Side-chain substitutions in a nanobody designed against a barstar family protein

The starting design was a nanobody of 126 residues, modelled against a barstar family protein from the Terrabacteria group. All structures and binding effects described here were computed, and none was measured.

The target sequence, which may be one domain of the protein, was: MEIKIRYSDVQDRKSFMIWVKKGFGWDVNNLDALADCLSEGEMEYYFYLEQADLAKMSIGSFSYCFLKMLVFLVSEEQRFHLELI

The starting nanobody sequence was: QVQLVESGGGLVQAGDSLRLSCAASGRTFDIRAMAWFRQAPGKEREFVAAINWATGSTYYADSVRGRFTISKDNAKNTVNLRMNSLKSEDTAIYYCAARSGYFLRSRLEPIYWDYWGQGTQVTVSS

Modelled complex:
Amino acid sequence: MEIKIRYSDVQDRKSFMIWVKKGFGWDVNNLDALADCLSEGEMEYYFYLEQADLAKMSIGSFSYCFLKMLVFLVSEEQRFHLELI
Amino acid sequence: QVQLVESGGGLVQAGDSLRLSCAASGRTFDIRAMAWFRQAPGKEREFVAAINWATGSTYYADSVRGRFTISKDNAKNTVNLRMNSLKSEDTAIYYCAARSGYFLRSRLEPIYWDYWGQGTQVTVSS
């Protein structure tokens, strides 16, 4: 499954919830819930992030915490991939 | 940096109920999940139940589903295991475990848990 992430998708919790519902069909309201749902099954996930969007993810923001969660997933399981484009 | 202390073990009869508790102390703000494991004599430590701390979602081994209930108390940093309809095969040392990384349903083996309690003995006689 290939997923392009924009800063606007994850800039805050409300945007994140809308983005998850639209892209995955899941009703989740926090990063722990998304990580839990992504860990179910054997689906391969390819996340793409533009450097311009990455530059907007300031330390201490929701988007930065989201980025840290993605990096954690990639470090834990080979089926998770993150590519800067 | 996290200490876990189990309590509530003991000797009971088959069909009885028992409640285990695990209190977490120290740097507990990083805990993202807590679990119960058990080890019977001559067997490997096996997963019993887990709770995702942030979401409250619960997960059970097939052998205990419908009989055991895991729950949490955020205010006390405790997790409880209510064990109903106990069987002789539930006899084991029960261990509390915690992890600081995100809870993943694919990561239930003992190696994925960062902190462990000393264990509490549960003995179920027939």
């Amino acid at each position: 499954m290939e997923i392009k992430i924009r800063y606007s998708d994850v800039q805050d919790r409300k945007s994140f919830m809308i983005w998850v519902k639209k892209g995955f069909g899941w009703d989740v309201n926090n990063l722990d819930a998304l990580a839990d749902c992504l860990s179910e099954g054997e689906m391969e996930y390819y996340f793409y992030l533009e450097q311009a969007d990455l530059a907007k993810m300031s330390i201490g923001s929701f988007s930065y915490c989201f980025l840290k969660m993605l990096v954690f997933l990639v470090s834990e399981e080979q089926r998770f991939h993150l590519e800067l484009i | 940096q996290v200490q876990l202390v189990e309590s509530g073990g003991g000797l009971v009869q088959a069909g009885d109920s028992l409640r285990l508790s695990c209190a977490a102390s120290g740097r507990t703000f990083d805990i993202r999940a807590m679990a119960w494991f058990r080890q019977a004599p001559g067997k490997e430590r096996e997963f019993v139940a887990a709770i995702n701390w942030a979401t409250g979602s619960t997960y059970y081994a097939d052998s205990v589903r419908g009989r055991f209930t895991i729950s949490k108390d955020n205010a006390k940093n405790t997790v409880n295991l209510r064990m109903n309809s106990l069987k002789s095969e539930d006899t084991a040392i029960y261990y509390c475990a915690a992890r600081s990384g995100y809870f993943l349903r694919s990561r239930l083996e003992p190696i994925y848990w960062d902190y462990w309690g000393q264990g509490t003995q549960v003995t179920v006689s027939s």

Residues are numbered sequentially along each chain, not by an antibody scheme. The nanobody sat on a largely helical surface with both acidic and hydrophobic side chains. From CDR1, Arg32 formed a salt bridge with target Asp32. In CDR2, Ala54 and Thr55 rested against target Asp32 and Ala33 respectively, and Tyr59 hydrogen-bonded to target Asp36. From CDR3, Tyr102 and Leu104 covered a patch that included target Ala35, Met69, Phe72 and Leu73. Arg105 paired with target Asp36 and Glu40, while Ser106 and Arg107 reached target Glu76 and Glu77.

Each step made one substitution in the best design so far and was judged against that design.

The first step, Arg32Val, was predicted to harm binding to the target. The binder's arginine had formed a salt bridge with target Asp32, and with valine the complex could not be modelled reliably. A short, uncharged side chain cannot pair with a carboxylate, which probably accounts for the loss. Arg32 was kept.

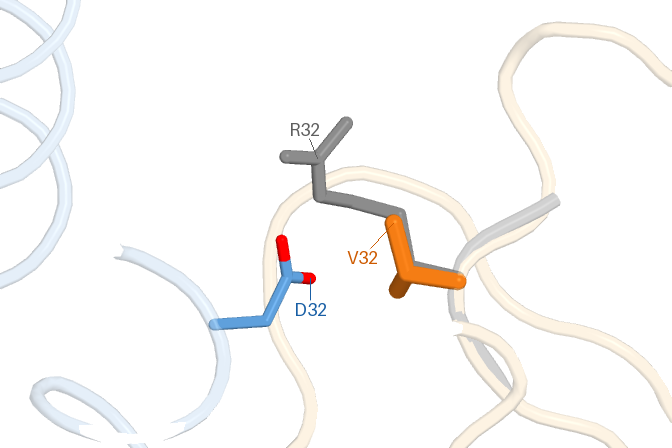
Arg32Val near target Asp32, with the variant laid onto the earlier pose, the old side chain gray, the new one orange and the target blue. These views use one predicted model apiece and draw its polar contacts as dashes; a bond that most other predictions lack is treated as absent in the text.

Following Thr55Ile, the nanobody was predicted to bind more weakly. Threonine had rested against target Ala33, but the isoleucine variant had no dependable placement on the target. The larger side chain may not have fitted this arrangement of CDR2, although the contacts did not establish a cause. The starting design stood.

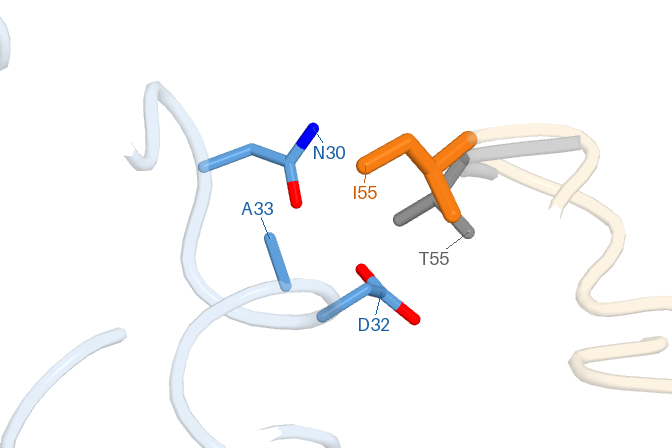
Thr55Ile, laid onto the earlier pose, with target Asn30, Asp32 and Ala33.

Asn52Lys in CDR2 raised predicted binding. Asparagine had only grazed target Asp32 and Asp36. Lysine lay along Asp36, hydrogen-bonded to its backbone and to Ser39, and formed a salt bridge with Glu40. Its length and positive charge appeared well suited to this acidic stretch.

The nanobody also shifted on the target. The backbones of Ala54 and Thr55 gained hydrogen bonds to target Asp36, while Tyr59 lost its own, and Tyr102 and Leu104 lost contact with target Leu31 and Phe72 respectively. The benefit may therefore have come from the whole rearrangement as well as the new ion pair. Lys52 was carried forward.

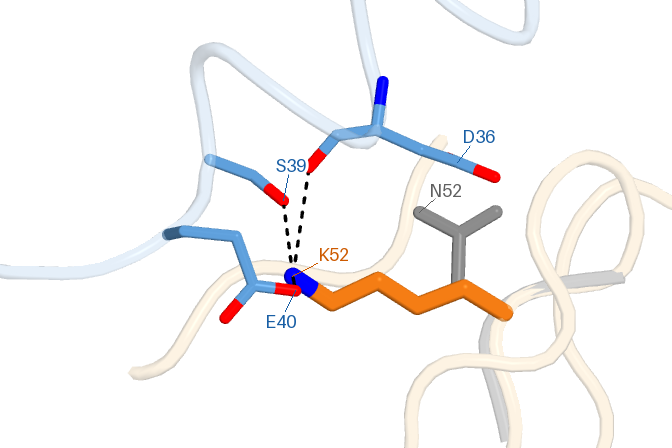
Asn52Lys with target Asp36, Ser39 and Glu40, the old binder laid onto the new pose.

For modelled binding, Tyr112Pro was very harmful. This CDR3 tyrosine had no stable contact with the target, yet the proline variant could not be placed with confidence. Proline restricts the backbone and removes an amide hydrogen, so it may have disturbed the shape of the loop, as might the loss of the aromatic ring. Tyr112 stayed.

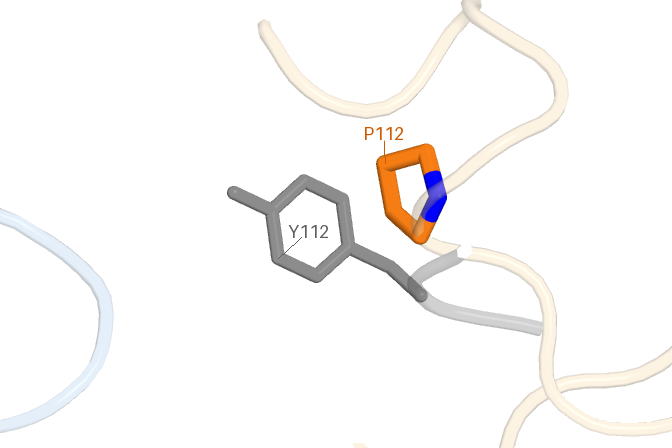
Tyr112Pro, with no target residue close enough to be drawn.

After Tyr102Arg, the nanobody was expected to bind much more weakly. Tyrosine had hydrogen-bonded to target Asp32 and lain against that residue, Ala35, Met69 and Phe72. Arginine yielded no trustworthy model of the complex. Although the target is acidic nearby, this site is largely hydrophobic, and a flexible, charged chain was probably a poor replacement for a flat ring. The substitution was discarded.

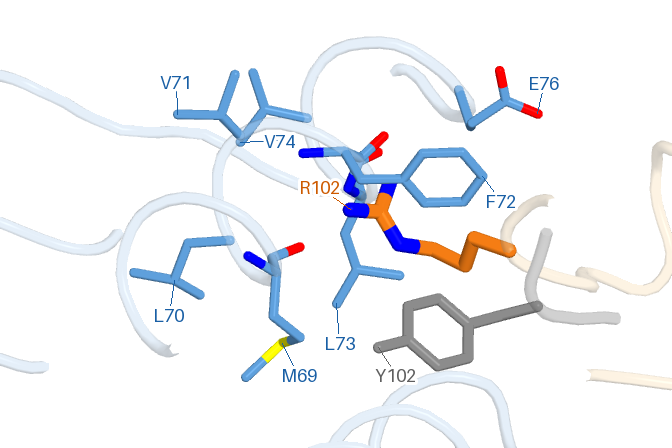
Tyr102Arg, laid onto the earlier pose, with target residues including Met69, Phe72, Leu73 and Glu76.

Tyr102Phe on the binder sent predicted binding sharply down from the best design so far. Again no reliable complex emerged, even though phenylalanine retains the ring and lacks only the hydroxyl, the likely donor to target Asp32. Together, the two variants suggested that the position needed both a ring for the hydrophobic patch and a polar tip for the aspartate. Tyr102 was retained.

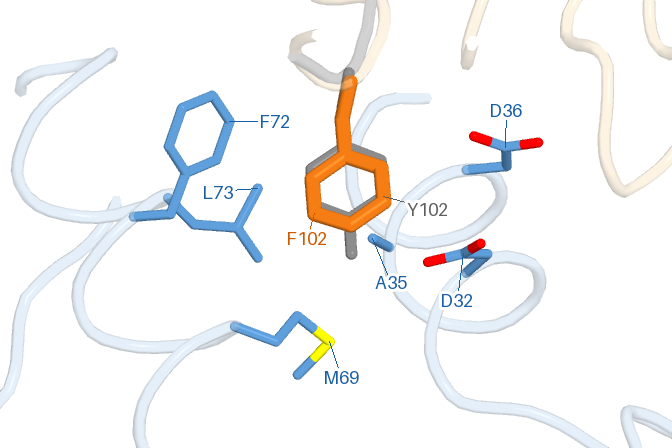
Tyr102Phe with target Asp32, Ala35, Asp36, Met69, Phe72 and Leu73.

Thr55Ile, now made in the design containing Lys52, was predicted to benefit binding. Threonine had touched target Ala33 and Asp36. Isoleucine kept those contacts and the backbone hydrogen bond to Asp36, and it extended to Cys37 and Glu40. The same substitution had been unfavorable in the starting design, so the shift that came with Lys52 had presumably brought position 55 to a surface that a larger nonpolar group could cover. Ile55 was carried forward.

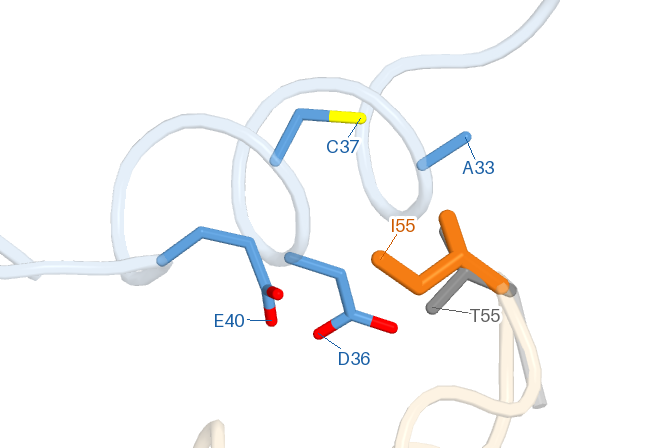
Thr55Ile with target Ala33, Asp36, Cys37 and Glu40.

With Asp30Ser, the nanobody was predicted to bind about as strongly as before. Neither side chain at this CDR1 position made lasting contact with the target. Removing a negative charge might seem useful against an acidic partner, but this one was apparently too far away to matter. Asp30 was left in place.

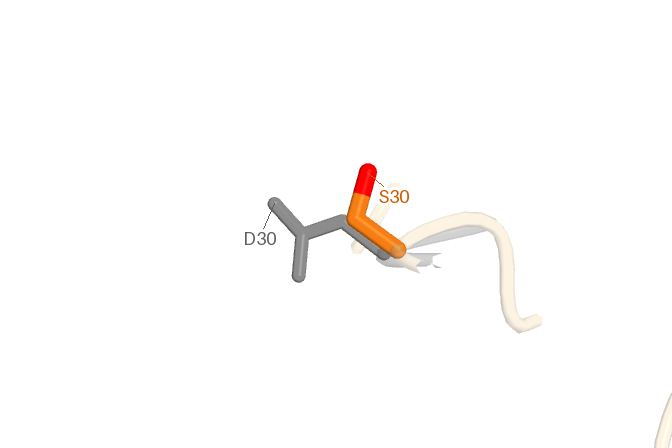
Asp30Ser, with no target residue near enough to be drawn.

Arg107Gly moved computed binding up. Arginine had lain against target Glu76, forming a salt bridge with it and a hydrogen bond to its backbone, whereas glycine made no steady contact. Also lost were a salt bridge from binder Arg99 to target Glu76 and a hydrogen bond from Ser106 to target Glu77. In exchange, Leu104 gained contact with target Ser39, Phe72 and Leu73.

One reading is that glycine gave CDR3 the freedom to seat its leucine more fully, and that this burial was worth more than ion pairs probably exposed to water. Gly107 joined Lys52 and Ile55 in the best design so far.

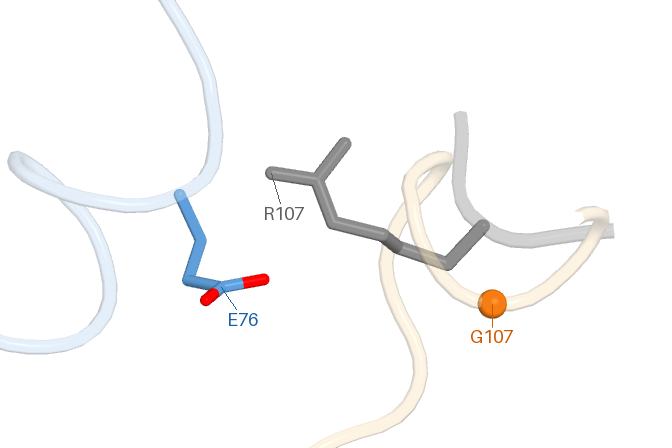
Arg107Gly with target Glu76.

For binding to the target, Lys52Arg was predicted to be inconsequential. Arginine preserved the contact with target Asp36 and the hydrogen bond to the Ser39 backbone. It lay against Ser39 and Glu40 but lacked lysine's side-chain hydrogen bond to the first and salt bridge to the second. Elsewhere, binder Arg99 regained its pairing with target Glu76. Either long, basic residue seemed to serve, and Lys52 stayed.

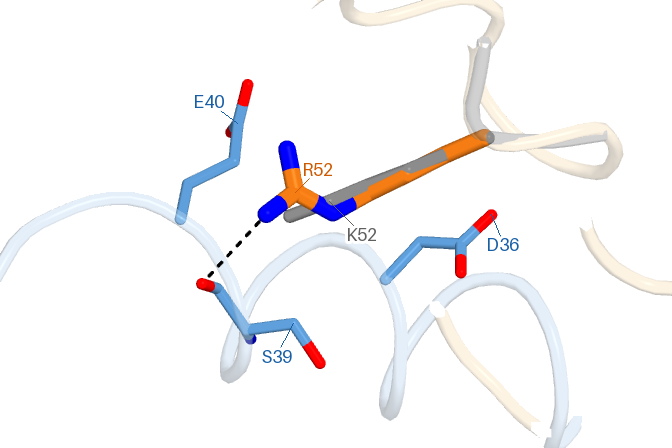
Lys52Arg with target Asp36, Ser39 and Glu40.

Following Gly101Lys, predicted binding was weaker. Glycine had only brushed target Phe72, and lysine made fuller contact with it. However, Leu104 lost its own contact with Phe72, and Ser106 lost the hydrogen bond it now made to target Glu76. The added side chain probably displaced better interactions than it supplied, and Gly101 was kept.

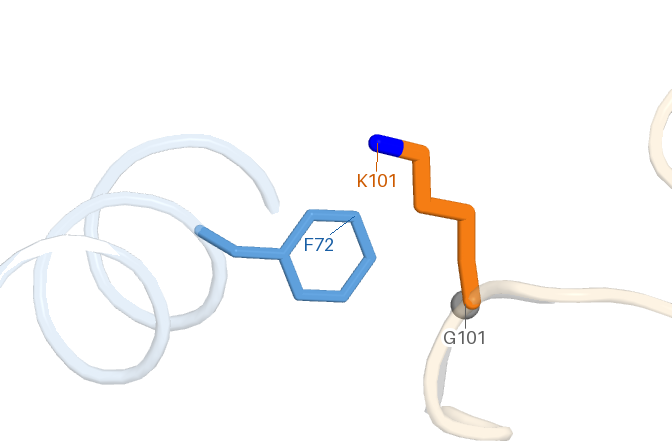
Gly101Lys with target Phe72.

Leu104Ile brought modelled binding far below that of the best design so far. Leucine had touched target Ser39, Phe72, Leu73, Glu76 and Glu77, but isoleucine reached only Glu76. Hydrogen bonds from Lys52 to the target Ser39 backbone, from the Arg105 backbone to target Glu77, and from Ser106 to target Glu76 also disappeared. The two isomers are similarly hydrophobic, so shape was the likely cause: isoleucine branches next to the backbone, while leucine carries its bulk farther out. Leu104 remained.

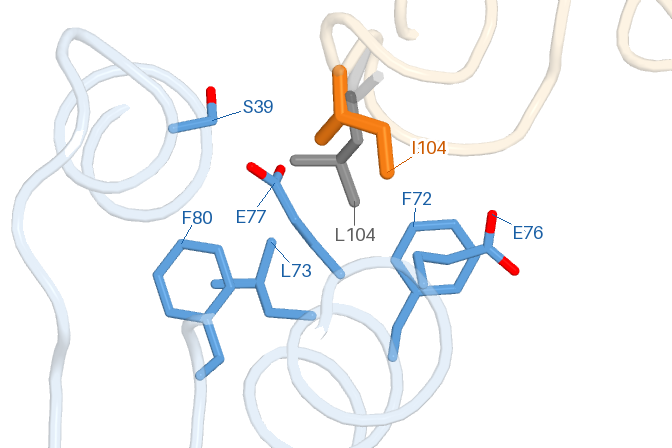
Leu104Ile with target Ser39, Phe72, Leu73, Glu76, Glu77 and Phe80.

Arg99Gln was computed to be very harmful to binding. The arginine had only lightly touched target Phe72 and Glu76, yet with glutamine no dependable complex was obtained. Such slight contacts do not explain so large an effect. Arginine may have supported CDR3 or supplied useful positive charge near Glu76, and it was kept.

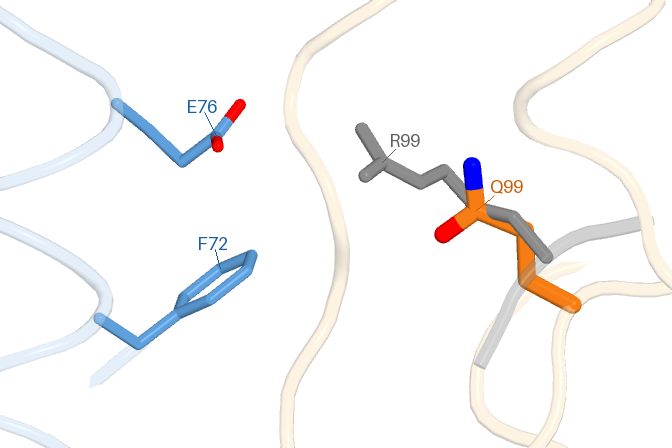
Arg99Gln with target Phe72 and Glu76.

After Arg99His, the nanobody was predicted to bind far more weakly. Histidine just grazed target Glu76. Tyr102 gained contact with target Leu73, but Arg32 no longer lay against target Asp32, Lys52 lost its bond to the target Ser39 backbone, and Ile55 left target Cys37. Histidine and glutamine are both shorter than arginine and largely or wholly neutral, consistent with a need for length or charge here. The changes in the other loops suggested that Arg99 helped position the whole nanobody, and it was again retained.

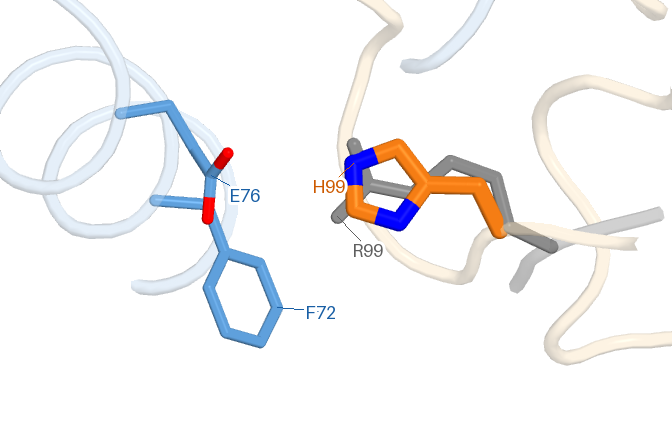
Arg99His with target Phe72 and Glu76.

Arg105Tyr took predicted binding steeply down. By this stage the arginine formed a salt bridge with target Glu42 and lay against Glu77, to which its backbone also hydrogen-bonded. Tyrosine preserved only that backbone bond. Leu104 also lost contact with target Ser39 and Phe72, and Lys52 with the Ser39 backbone. A neutral ring apparently could not replace a flexible cation between these acidic loop residues, so Arg105 stayed.

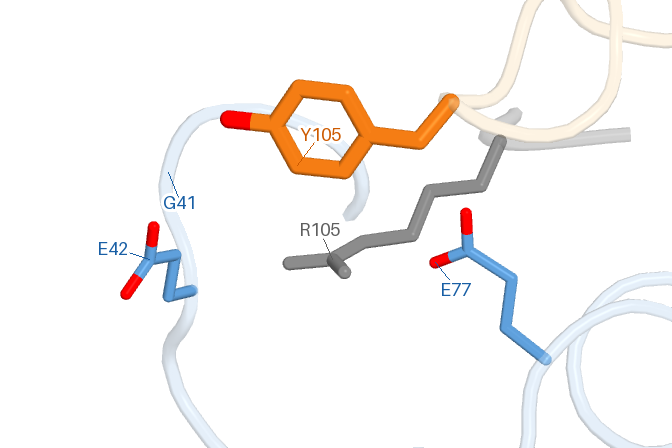
Arg105Tyr with target Gly41, Glu42 and Glu77.

For predicted binding, Leu104Ser was strongly detrimental. Serine hydrogen-bonded to target Glu77 but gave up leucine's nonpolar contacts, including those with Phe72 and Leu73. Binder Arg99 paired with target Glu76, while Lys52, Arg105 and Ser106 lost hydrogen bonds to target Ser39, Glu77 and Glu76 respectively. As with isoleucine, leaving this site unfilled seemed to loosen the neighboring interactions, and the new polar contacts did not compensate. Leu104 was kept.

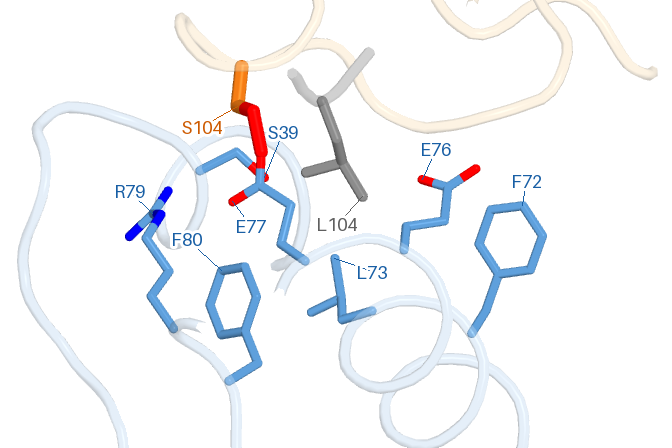
Leu104Ser with target residues including Ser39, Phe72, Leu73, Glu76 and Glu77.

Following Arg32Lys, the nanobody was expected to bind about as well as before. Lysine, like arginine, lay against target Asp32 and formed a salt bridge with it, and the pairing of binder Arg99 with target Glu76 reappeared. Taken with the earlier valine variant, this suggested that a long, positively charged side chain mattered more than which one it was. Arg32 remained.

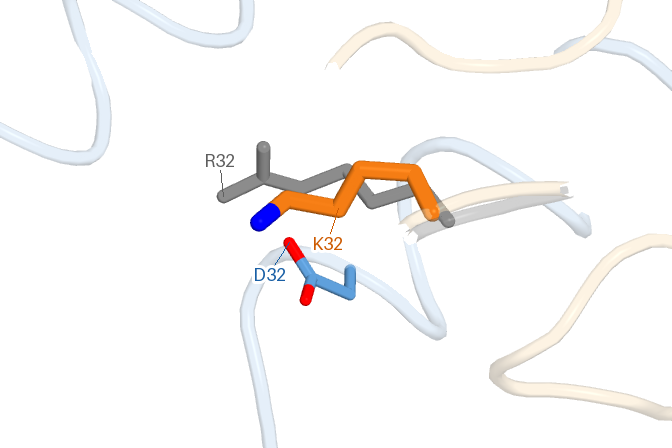
Arg32Lys with target Asp32.

Ile55Tyr put computed binding far below the best design so far. Isoleucine had fitted against target Ala33, Asp36, Cys37 and Glu40, with its backbone bonded to Asp36, whereas the tyrosine variant could not be placed reliably. The site had accepted the increase from threonine to isoleucine, but a rigid aromatic ring was probably too large. Ile55 was retained.

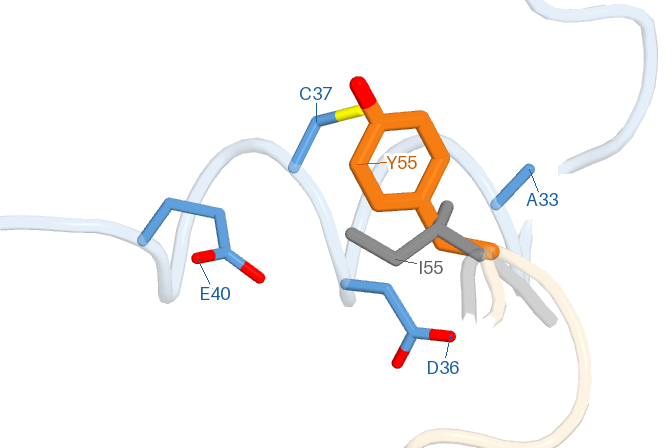
Ile55Tyr with target Ala33, Asp36, Cys37 and Glu40.

Ser106Asn was predicted to be beneficial for binding. Both residues hydrogen-bonded to target Glu76, and the only other change in contacts was that Leu104 no longer rested against target Ser39. The longer amide may have met the glutamate with better geometry, but the contacts alone did not explain the gain. Asn106 was carried forward.

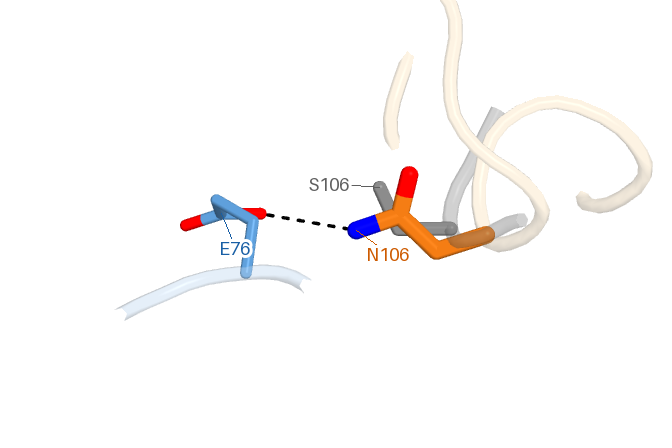
Ser106Asn with target Glu76.

The best design overall thus combined Asn52Lys, Thr55Ile, Ser106Asn and Arg107Gly. It was predicted to bind far better than the starting nanobody, and its interface was modelled with confidence.

Its sequence was: QVQLVESGGGLVQAGDSLRLSCAASGRTFDIRAMAWFRQAPGKEREFVAAIKWAIGSTYYADSVRGRFTISKDNAKNTVNLRMNSLKSEDTAIYYCAARSGYFLRNGLEPIYWDYWGQGTQVTVSS

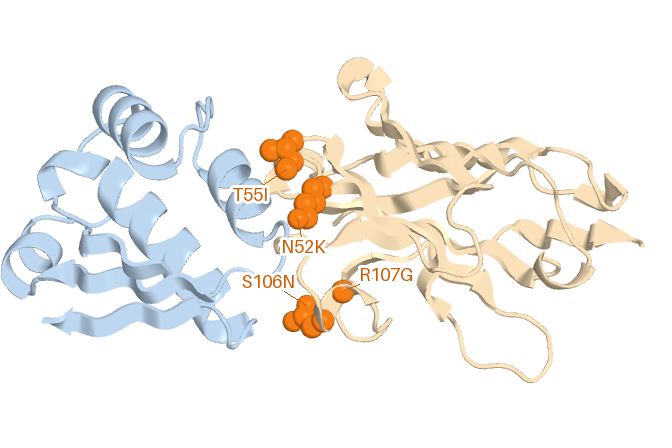
The whole final complex, with the target pale blue, the binder pale orange and the side chains that differ from the start as orange spheres.

For this target, the predictions favored a closely fitted hydrophobic center surrounded by partners for the acidic residues. The center was carried by binder Tyr102, with its ring against target Ala35, Met69 and Phe72 and its hydrogen bond to Asp32, and by Leu104 against target Phe72 and Leu73. Around it, they favored lysine or arginine at binder position 32 facing target Asp32 and at position 52 near target Asp36, Ser39 and Glu40. They also favored arginine at 105 for target Glu42, asparagine at 106 for target Glu76, and arginine at 99 despite its slight contact. Isoleucine suited position 55, over target Ala33 and Cys37, but only once Lys52 was present, and glycine was preferred at 101 and 107.

The predictions argued against even conservative replacements of Tyr102 or Leu104, removing the charge at 32, 99 or 105, an aromatic ring at 55, and proline at 112. Nor did they reward positive charge everywhere: it was favored where it met the target's acidic surface without unseating the hydrophobic center.